# Substitutions in a minibinder against a bacterial deaminase domain protein

The starting design was a three-helix minibinder of 67 residues, modelled against helices, a strand and loops of its target, a bacterial CMP/dCMP-type deaminase domain-containing protein.

Target sequence: MTRPEWTDYFLGLAKVVSQRSHDAQTQHGCVITDRNNRILGVGYNGFPRGLNDEKLPKTRPDKYPWMIHAERNALSNCVVRPDNGIAYVTGQSCNDCIMALWQEGVTKVFMSESHGTHLFDDKAKKIFDTFVTMSGIEIIYSQPNLSWLKQLCGVI

Starting sequence: VDELYDDFAQMFKRMYQFAERARRRGRYPRYSRYGDPRSAYGILRYLYDYLRNDREGFVRMLRRILQ

Computed backbone of the complex, before any changes:
């Protein structure tokens, strides 16, 4: 078995982490590492910690304003501040999430959605592009090679 | 599957060792959250226990997300 590249490893782990999400239609995961490939934090999208889920909206569209994004949860779960850290995200980070990652010290983000910004309207896209240019945060879109997970599962 | 199991065990060990060093340095108060099921440690421990306790279910989940 060939050892996976770190990008493939952490994007694969983020996808596995996303399966903890209780959201049946949108499962996102995020892994944050330091520059020595040590995991600092992981997270998935979910309700804020400690809330009584029974009192929250019962229907799908009403639930979405209550959901905390995987990137935010990964940041909250970091064991240390992720100064000069790397985030690995299972989808396209929205503007709020990318700014939150940068604010906490993350300087590089791998996103597993191909070609990035097809989920943005024109205004959000302009904000995203301006922020990346002004901050210097490095964004890399990657289609991870997950053959290492398939091989371990006996699919290959 | 045993290799995936060993990989998760190594991730768990690395996270535990790192969290303990961070706690000893007296850094951020949320470092004490590594026992929280929603912390990095808690999430990774859950996945590790899932693999140990329901290996076939874990593999079905992996196959679903890898298609």
């Amino acid at each position: 078995m060939t050892r996976p590249e770190w990008t493939d490893y952490f994007l694969g782990l983020a996808k596995v982490v996303s399966q903890r999400s209780h959201d049946a239609q949108t499962q996102h995961g995020c892994v944050i590492t330091d520059r020595n490939n040590r995991i600092l934090g992981v997270g998935y999208n979910g309700f804020p910690r400690g809330l009584n889920d029974e009192k929250l909206p019962k229907t799908r569209p009403d639930k979405y304003p209550w959901m905390i994004h995987a990137e935010r949860n990964a940041l909250s779960n970091c064991v240390v501040r992720p100064d000069n850290g790397i985030a690995y995200v299972t989808g396209q980070s929205c503007n709020d999430c990318i700014m939150a990652l940068w604010q906490e010290g993350v300087t590089k983000v791998f996103m597993s959605e191909s070609h990035g910004t097809h989920l943005f309207d024109d205004k959000a896209k302009k904000i995203f592009d301006t922020f990346v240019t002004m901050s210097g945060i490095e964004i890399i879109y990657s289609q991870p090679n997950l053959s290492w997970l398939k091989q371990l599962c006996g699919v290959i | 599957v045993d290799e995936l199991y060993d990989d998760f065990a190594q991730m768990f060990k690395r996270m535990y060792q790192f969290a303990e060093r961070a706690r000893r340095r007296g850094r951020y108060p949320r470092y004490s959250r590594y026992g929280d099921p929603r912390s990095a440690y808690g999430i990774l421990r859950y996945l590790y226990d899932y693999l140990r306790n329901d290996r076939e279910g874990f593999v079905r989940m992996l196959r679903r997300i890898l298609q």

Binder helix 1 lay across target Tyr9, Leu13 and Ile39, and the following loop reached target Phe47, Arg49 and Asn77. Helix 2 covered target Val17 and the strand around Val42, while helix 3 met target Gln19, Leu149 and Cys153. All structures and interface scores were computed, and none was confirmed by experiment.

Each design was made from and compared with the baseline, the best design up to that point.

## 1. Phe18Val/Arg21Asp/Met61Val

Phe18Val/Arg21Asp/Met61Val gave a poorer predicted binder than the start. Binder Phe18 had rested against target Arg38, Leu40 and Val80, and binder Met61 against target Gln19. Shortening both may have outweighed any relief from removing binder Arg21's positive charge near target Arg38, but the variant could not be placed reliably.

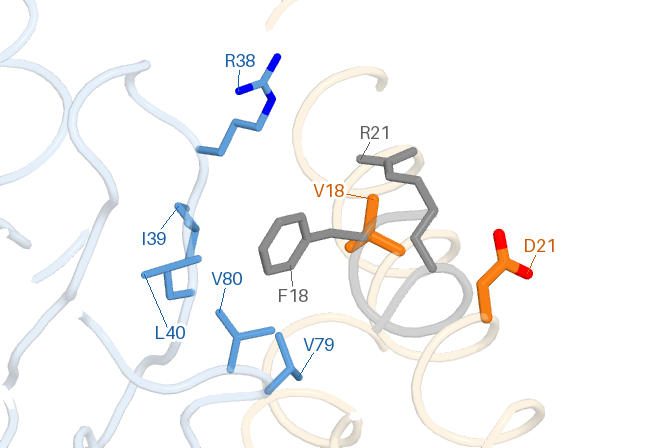
Phe18Val and Arg21Asp, with old side chains gray, new ones orange and target residues, including Arg38, Leu40 and Val80, blue. Here and below, any dashes link polar atoms that lie close in one sampled model; the text counts only contacts that most of the models share.

## 2. Asp36Glu/Ile43Phe/Tyr46Asp

With Asp36Glu/Ile43Phe/Tyr46Asp, predicted affinity was about the same. In the baseline, Asp36 formed a salt bridge with target Arg49, Ile43 lay against target Val17, Val42 and Tyr44, and Tyr46 hydrogen-bonded to target Arg20. The variant's position was uncertain, leaving this tolerance unexplained.

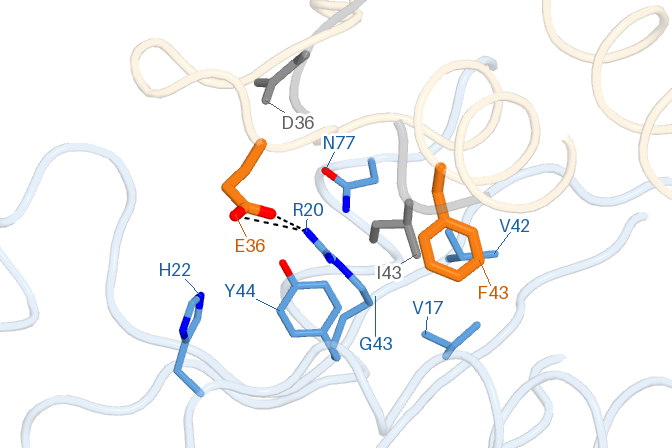
Ile43Phe and Asp36Glu with target Val17, Val42, Tyr44 and Asn77.

## 3. Glu3Asp/Asp7Glu/Phe18Val

Glu3Asp/Asp7Glu/Phe18Val was roughly level with the baseline by the score. Both acidic swaps in helix 1 preserved charge, at Glu3 beside target Met1 and at Asp7, which grazed target Tyr9 and Trp148. No dependable pose emerged, but Phe18Val evidently did not always bring a loss.

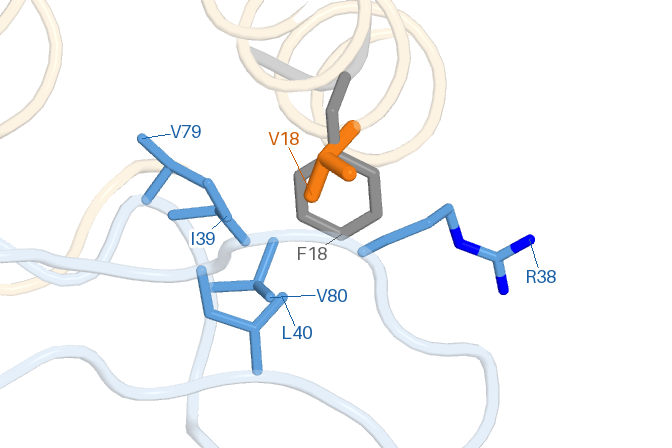
Phe18Val beside target Arg38, Leu40 and Val80.

## 4. Met15Arg/Arg33Asp/Arg38Glu

Predicted affinity was lower for Met15Arg/Arg33Asp/Arg38Glu. Binder Met15 had touched target Ile39, a nonpolar partner probably ill suited to arginine. In the binder loop, Arg33 had sat near the like charge of target Arg49, and Arg38 had hydrogen-bonded to the backbone of target Phe47. Without a trustworthy pose, the cause remained open.

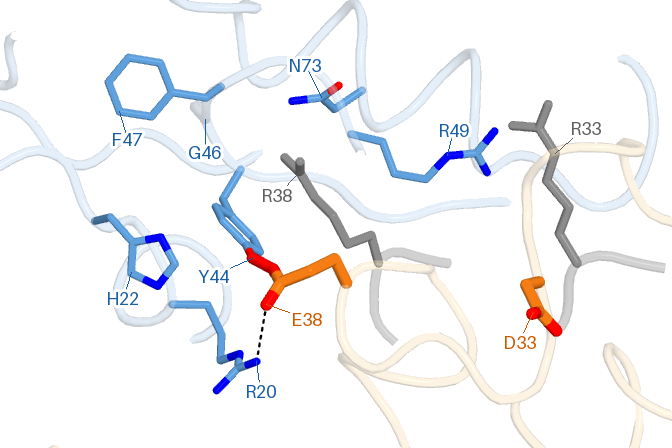
Arg38Glu and Arg33Asp with target Tyr44, Phe47 and Arg49.

## 5. Arg38Leu/Phe58Gln

Arg38Leu/Phe58Gln was inferior by the score, so the start remained the baseline. Leucine could not supply the side-chain hydrogen bond to target Phe47, and glutamine replaced a helix 3 ring that had brushed target Val16. Either might have mattered, and the variant's placement was unresolved.

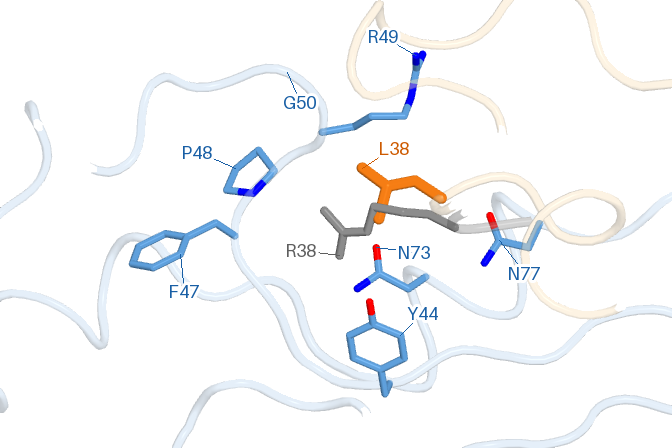
Arg38Leu, laid onto the earlier design's pose, near target Phe47, Arg49 and Asn77.

## 6. Val1Asn/Ala19Phe

Val1Asn/Ala19Phe produced a far better predicted binder and became the baseline. In helix 1, Ala19 had scarcely reached target Val79, whereas Phe19 lay against target Ile39, Leu40, Gly41 and Val79. Covering this nonpolar patch with a large ring plausibly drove the gain, although binder Asn1 also acquired a contact, with target Val155, and neither substitution was tested alone.

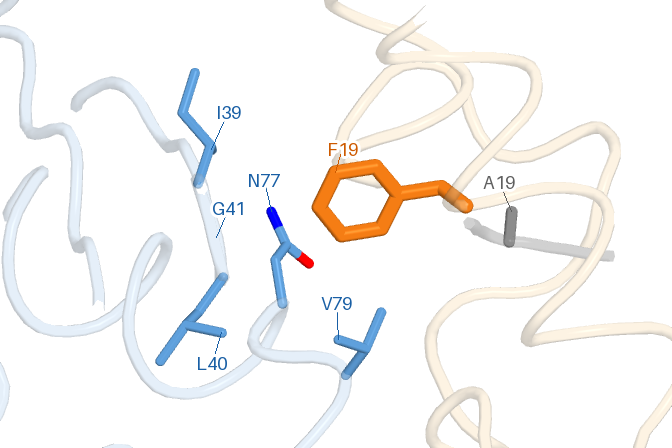
Ala19Phe, with the old binder laid onto the new pose, beside target Ile39, Leu40, Gly41 and Val79.

## 7. Arg38Asp/Val59Ile

Arg38Asp/Val59Ile left predicted affinity essentially unchanged and was not kept. Binder residue 38 lost its salt bridge to target Asp53 and its hydrogen bond to target Phe47, but bonded to target Tyr44 instead, perhaps in compensation. Its backbone still held target Asn77, and binder Ile59 stayed on target Cys153.

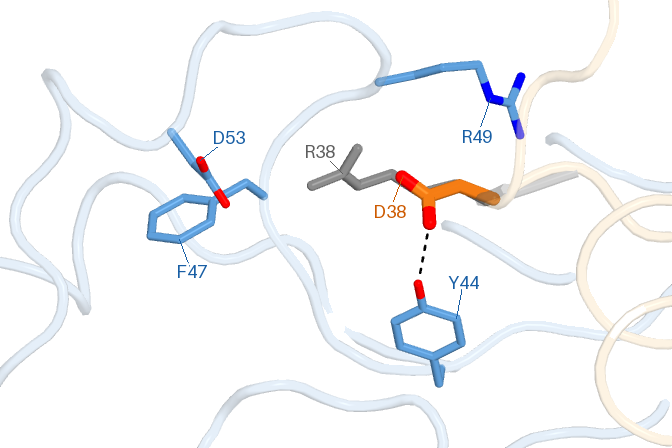
Arg38Asp among target Tyr44, Phe47, Arg49 and Asp53.

## 8. Phe58Tyr/Val59Ile

Phe58Tyr/Val59Ile was far inferior by the score. Binder Phe58 had rested on target Val16, and the variant had no reliable pose. Because Val59Ile had been tolerated in design 7, suspicion fell on the tyrosine hydroxyl, which would be costly to bury without a partner.

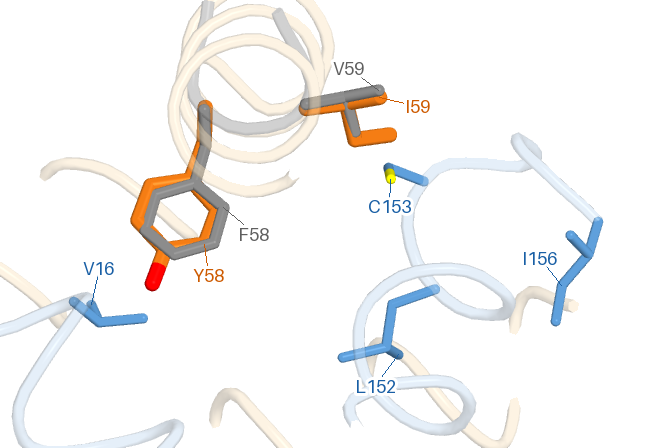
Val59Ile and Phe58Tyr with target Val16, Cys153 and Ile156.

## 9. Asp7Phe

Asp7Phe alone made a much poorer predicted binder. Binder Asp7 had lacked a steady partner, and the new ring reached target Tyr9, Trp148 and Leu152. However, the pose shifted: binder Phe8 lost target Trp148 and Leu149, and binder Leu4 lost target Gln151. The added ring apparently disrupted more useful packing than it supplied.

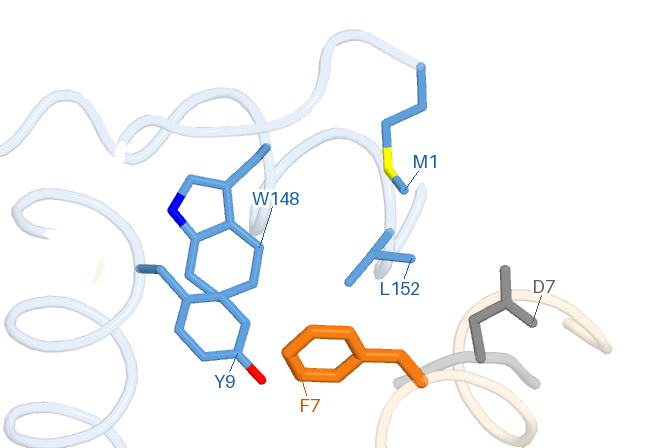
Asp7Phe near target Tyr9, Trp148 and Leu152.

## 10. Met11Asp

Predicted affinity was higher with Met11Asp, which joined the baseline. Binder Met11 had leaned on target Tyr9; Asp11 hydrogen-bonded to it, while binder Met15 took up packing against it. Giving the tyrosine both a polar and a nonpolar partner seemed to outweigh the packing lost elsewhere.

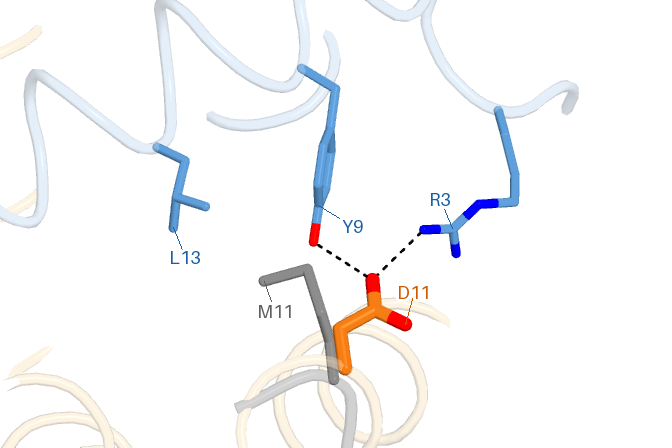
Met11Asp beside target Arg3, Tyr9 and Leu13.

## 11. Asp36Ser/Ala40Val

Asp36Ser/Ala40Val had much lower predicted affinity. Binder Ser36 gave up only a marginal contact with target Arg49. In helix 2, Ala40 had just reached target Val42 and Asn77, while Val40 pressed against target Gly41 and Asn77. Binder Phe19 lost target Leu40, suggesting that the branched valine crowded the site.

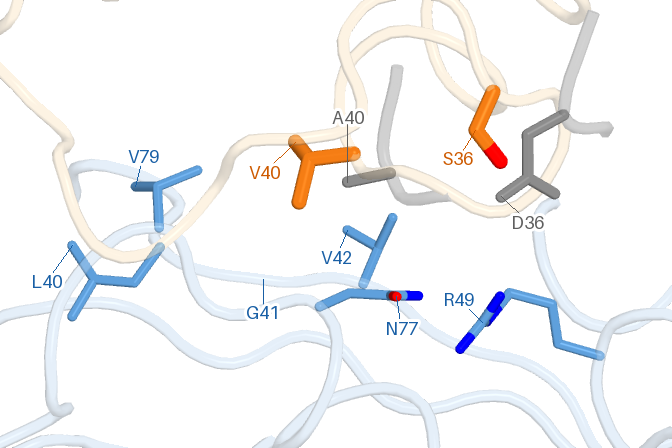
Ala40Val and Asp36Ser with target Gly41, Arg49 and Asn77.

## 12. Phe18Asn/Ala40Leu/Met61Leu

Phe18Asn/Ala40Leu/Met61Leu yielded a far poorer predicted binder. Binder Asn18 lost the contact with target Val79, while Leu61 retained target Gln19. The binder's new Leu40 spread over target Leu40, Gly41, Val42 and Val79, and binder Phe19 lost target Ile39 and Leu40. The two side chains may have competed for one patch.

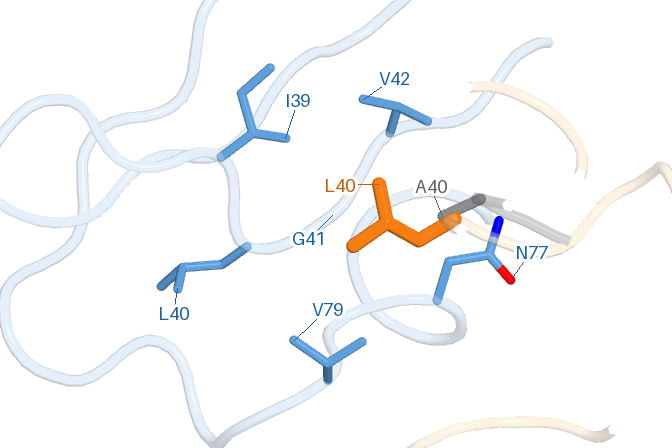
Ala40Leu against target Leu40, Gly41, Val42 and Val79.

## 13. Arg38Val/Ile43Thr/Leu44Ala

By the score, Arg38Val/Ile43Thr/Leu44Ala was greatly inferior. Binder Val38 touched target Asn73 but could not replace arginine's bonds to target Phe47, Pro48 and Asp53. In helix 2, Thr43 kept the same neighbours with less nonpolar surface, and Ala44 no longer reached target Val42. All three changes could have contributed.

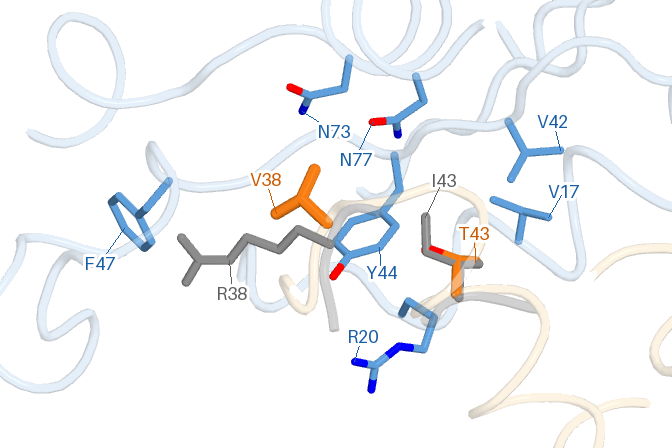
Arg38Val and Ile43Thr with target Val17, Val42, Tyr44 and Asn73.

## 14. Tyr5Leu/Arg38Gln/Ala40Ser

Tyr5Leu/Arg38Gln/Ala40Ser was superior by the score, and all three substitutions were carried forward. Binder Ser40 hydrogen-bonded to the backbones of target Val42 and Asn77, its small hydroxyl apparently suiting the narrow site. Binder Gln38 retained bonds to target Phe47 and Asn77 without the salt bridge, and Leu5 settled on target Leu152, which tyrosine had only skimmed. Their separate contributions were not resolved.

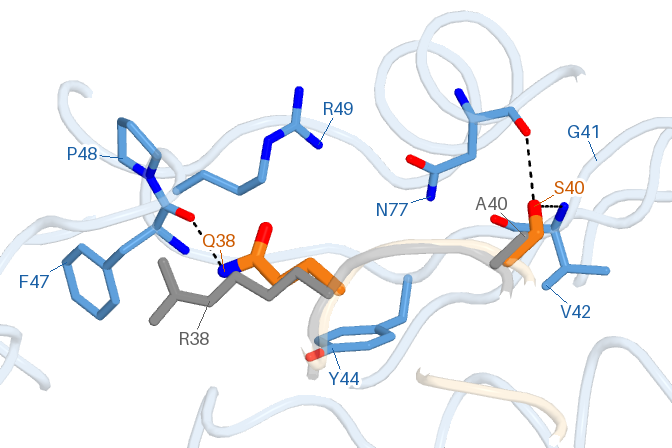
Arg38Gln and Ala40Ser with target Val42, Phe47, Arg49 and Asn77.

## 15. Ser40Tyr/Leu66Tyr

Predicted affinity was far lower after Ser40Tyr/Leu66Tyr. Binder Tyr40 traded serine's hydrogen bonds for one to the backbone of target Ile39 and covered target Ile39 and Leu40, which binder Phe19 lost. Binder Tyr66 kept leucine's packing and added bonds to the backbones of target Leu146 and Lys150, so crowding by Tyr40 seemed the likelier cause.

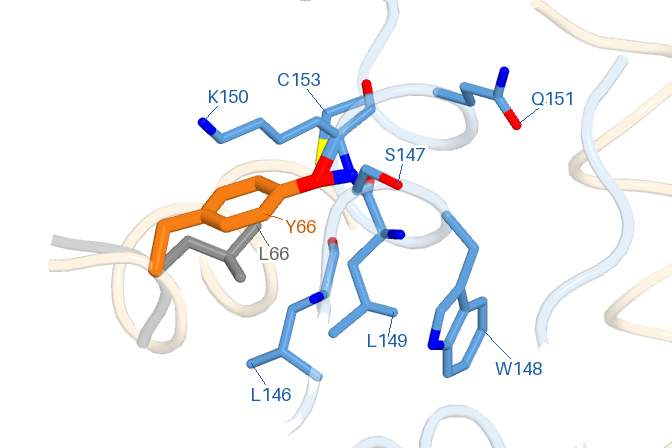
Leu66Tyr beside target Leu146, Leu149 and Lys150.

## 16. Asn1Leu/Met15Phe/Ser40His

Asn1Leu/Met15Phe/Ser40His was a much poorer predicted binder. Binder Asn1 had been peripheral, but Met15 had fitted among target Tyr9, Leu13 and Ile39, and Ser40 against the target backbone. A ring may have been too bulky at either site, though no credible pose was available to show it.

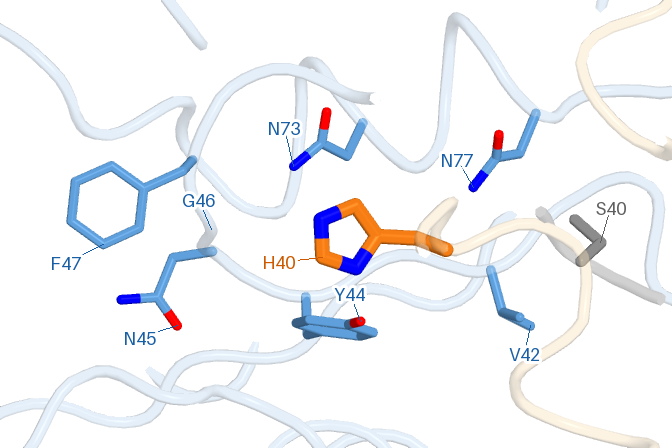
Ser40His, laid onto the earlier design's pose, near target Val42, Tyr44 and Asn77.

## 17. Arg30Gly/Gln38Glu

Arg30Gly/Gln38Glu was a comparable predicted binder and was not adopted. Binder residue 30 had no lasting contact in either form. Binder Glu38 lost the hydrogen bond to target Phe47, but its backbone bonded to target Arg49 as well as Asn77, possibly balancing the loss.

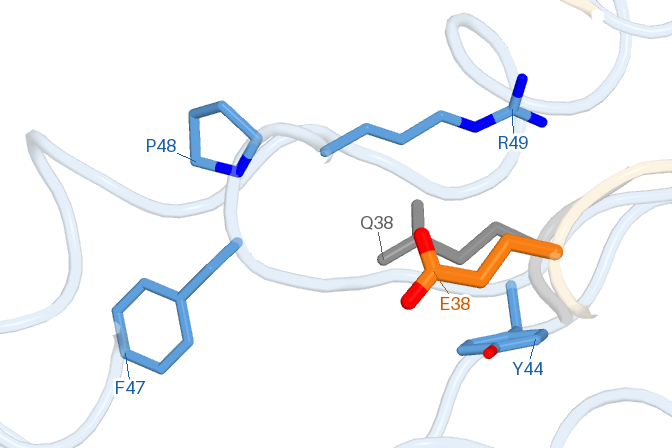
Gln38Glu beside target Tyr44, Phe47, Pro48 and Arg49.

## 18. Asn1Ser/Arg30Pro

Asn1Ser/Arg30Pro made little difference to predicted affinity, and the baseline stood. Binder Ser1, like asparagine, only grazed target Gln151 and Leu152, and Pro30 had no regular target partner. Both positions were probably too peripheral for these changes to matter.

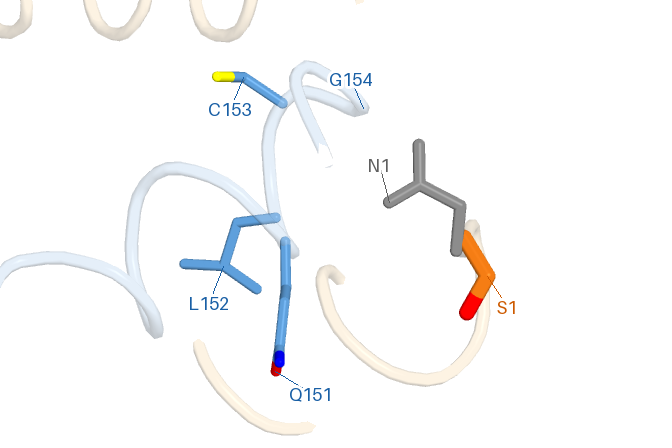
Asn1Ser near target Gln151 and Leu152.

## The final design and the target's preferences

Design 14 was the best overall, a far better predicted binder than the start, with a confidently modelled interface. It carried Val1Asn/Tyr5Leu/Met11Asp/Ala19Phe/Arg38Gln/Ala40Ser.

Final sequence: NDELLDDFAQDFKRMYQFFERARRRGRYPRYSRYGDPQSSYGILRYLYDYLRNDREGFVRMLRRILQ

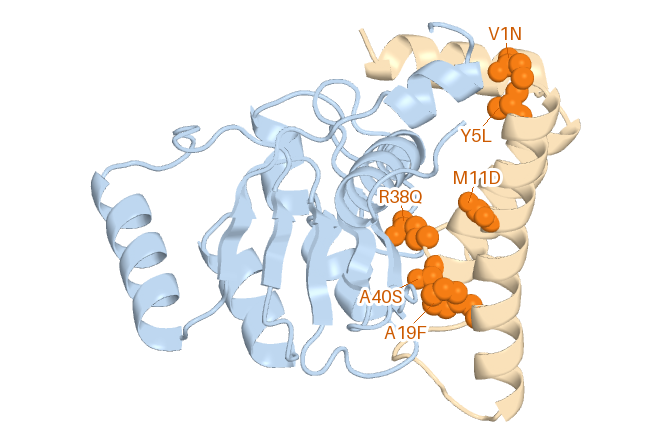
The final complex, with the target pale blue, the binder pale orange and side chains that differ from the start as orange spheres.

The predictions favored broad nonpolar coverage. Binder Phe19 covered the target patch from Ile39 to Gly41 together with Val79, while binder Leu5, Phe8 and Met15 spanned target Leu152, Trp148, Tyr9 and Leu13. Binder Ile43 and Leu47 covered target Val16, Val17 and Val42, and binder Leu62 and Leu66 met the target helix bearing Leu149 and Cys153.

Among polar contacts, they favored binder Asp11 facing target Tyr9 and a small residue, preferably serine, at binder position 40. Binder position 38 accepted arginine, glutamine, aspartate or glutamate in at least one setting, suggesting that polarity mattered more than charge.

The predictions disfavored phenylalanine at binder position 7. On the less direct evidence of combined substitutions, they also disfavored tyrosine or glutamine at 58, nonpolar residues at 38, and branched or bulky residues at 40, where added contacts repeatedly came at the expense of binder Phe19's packing.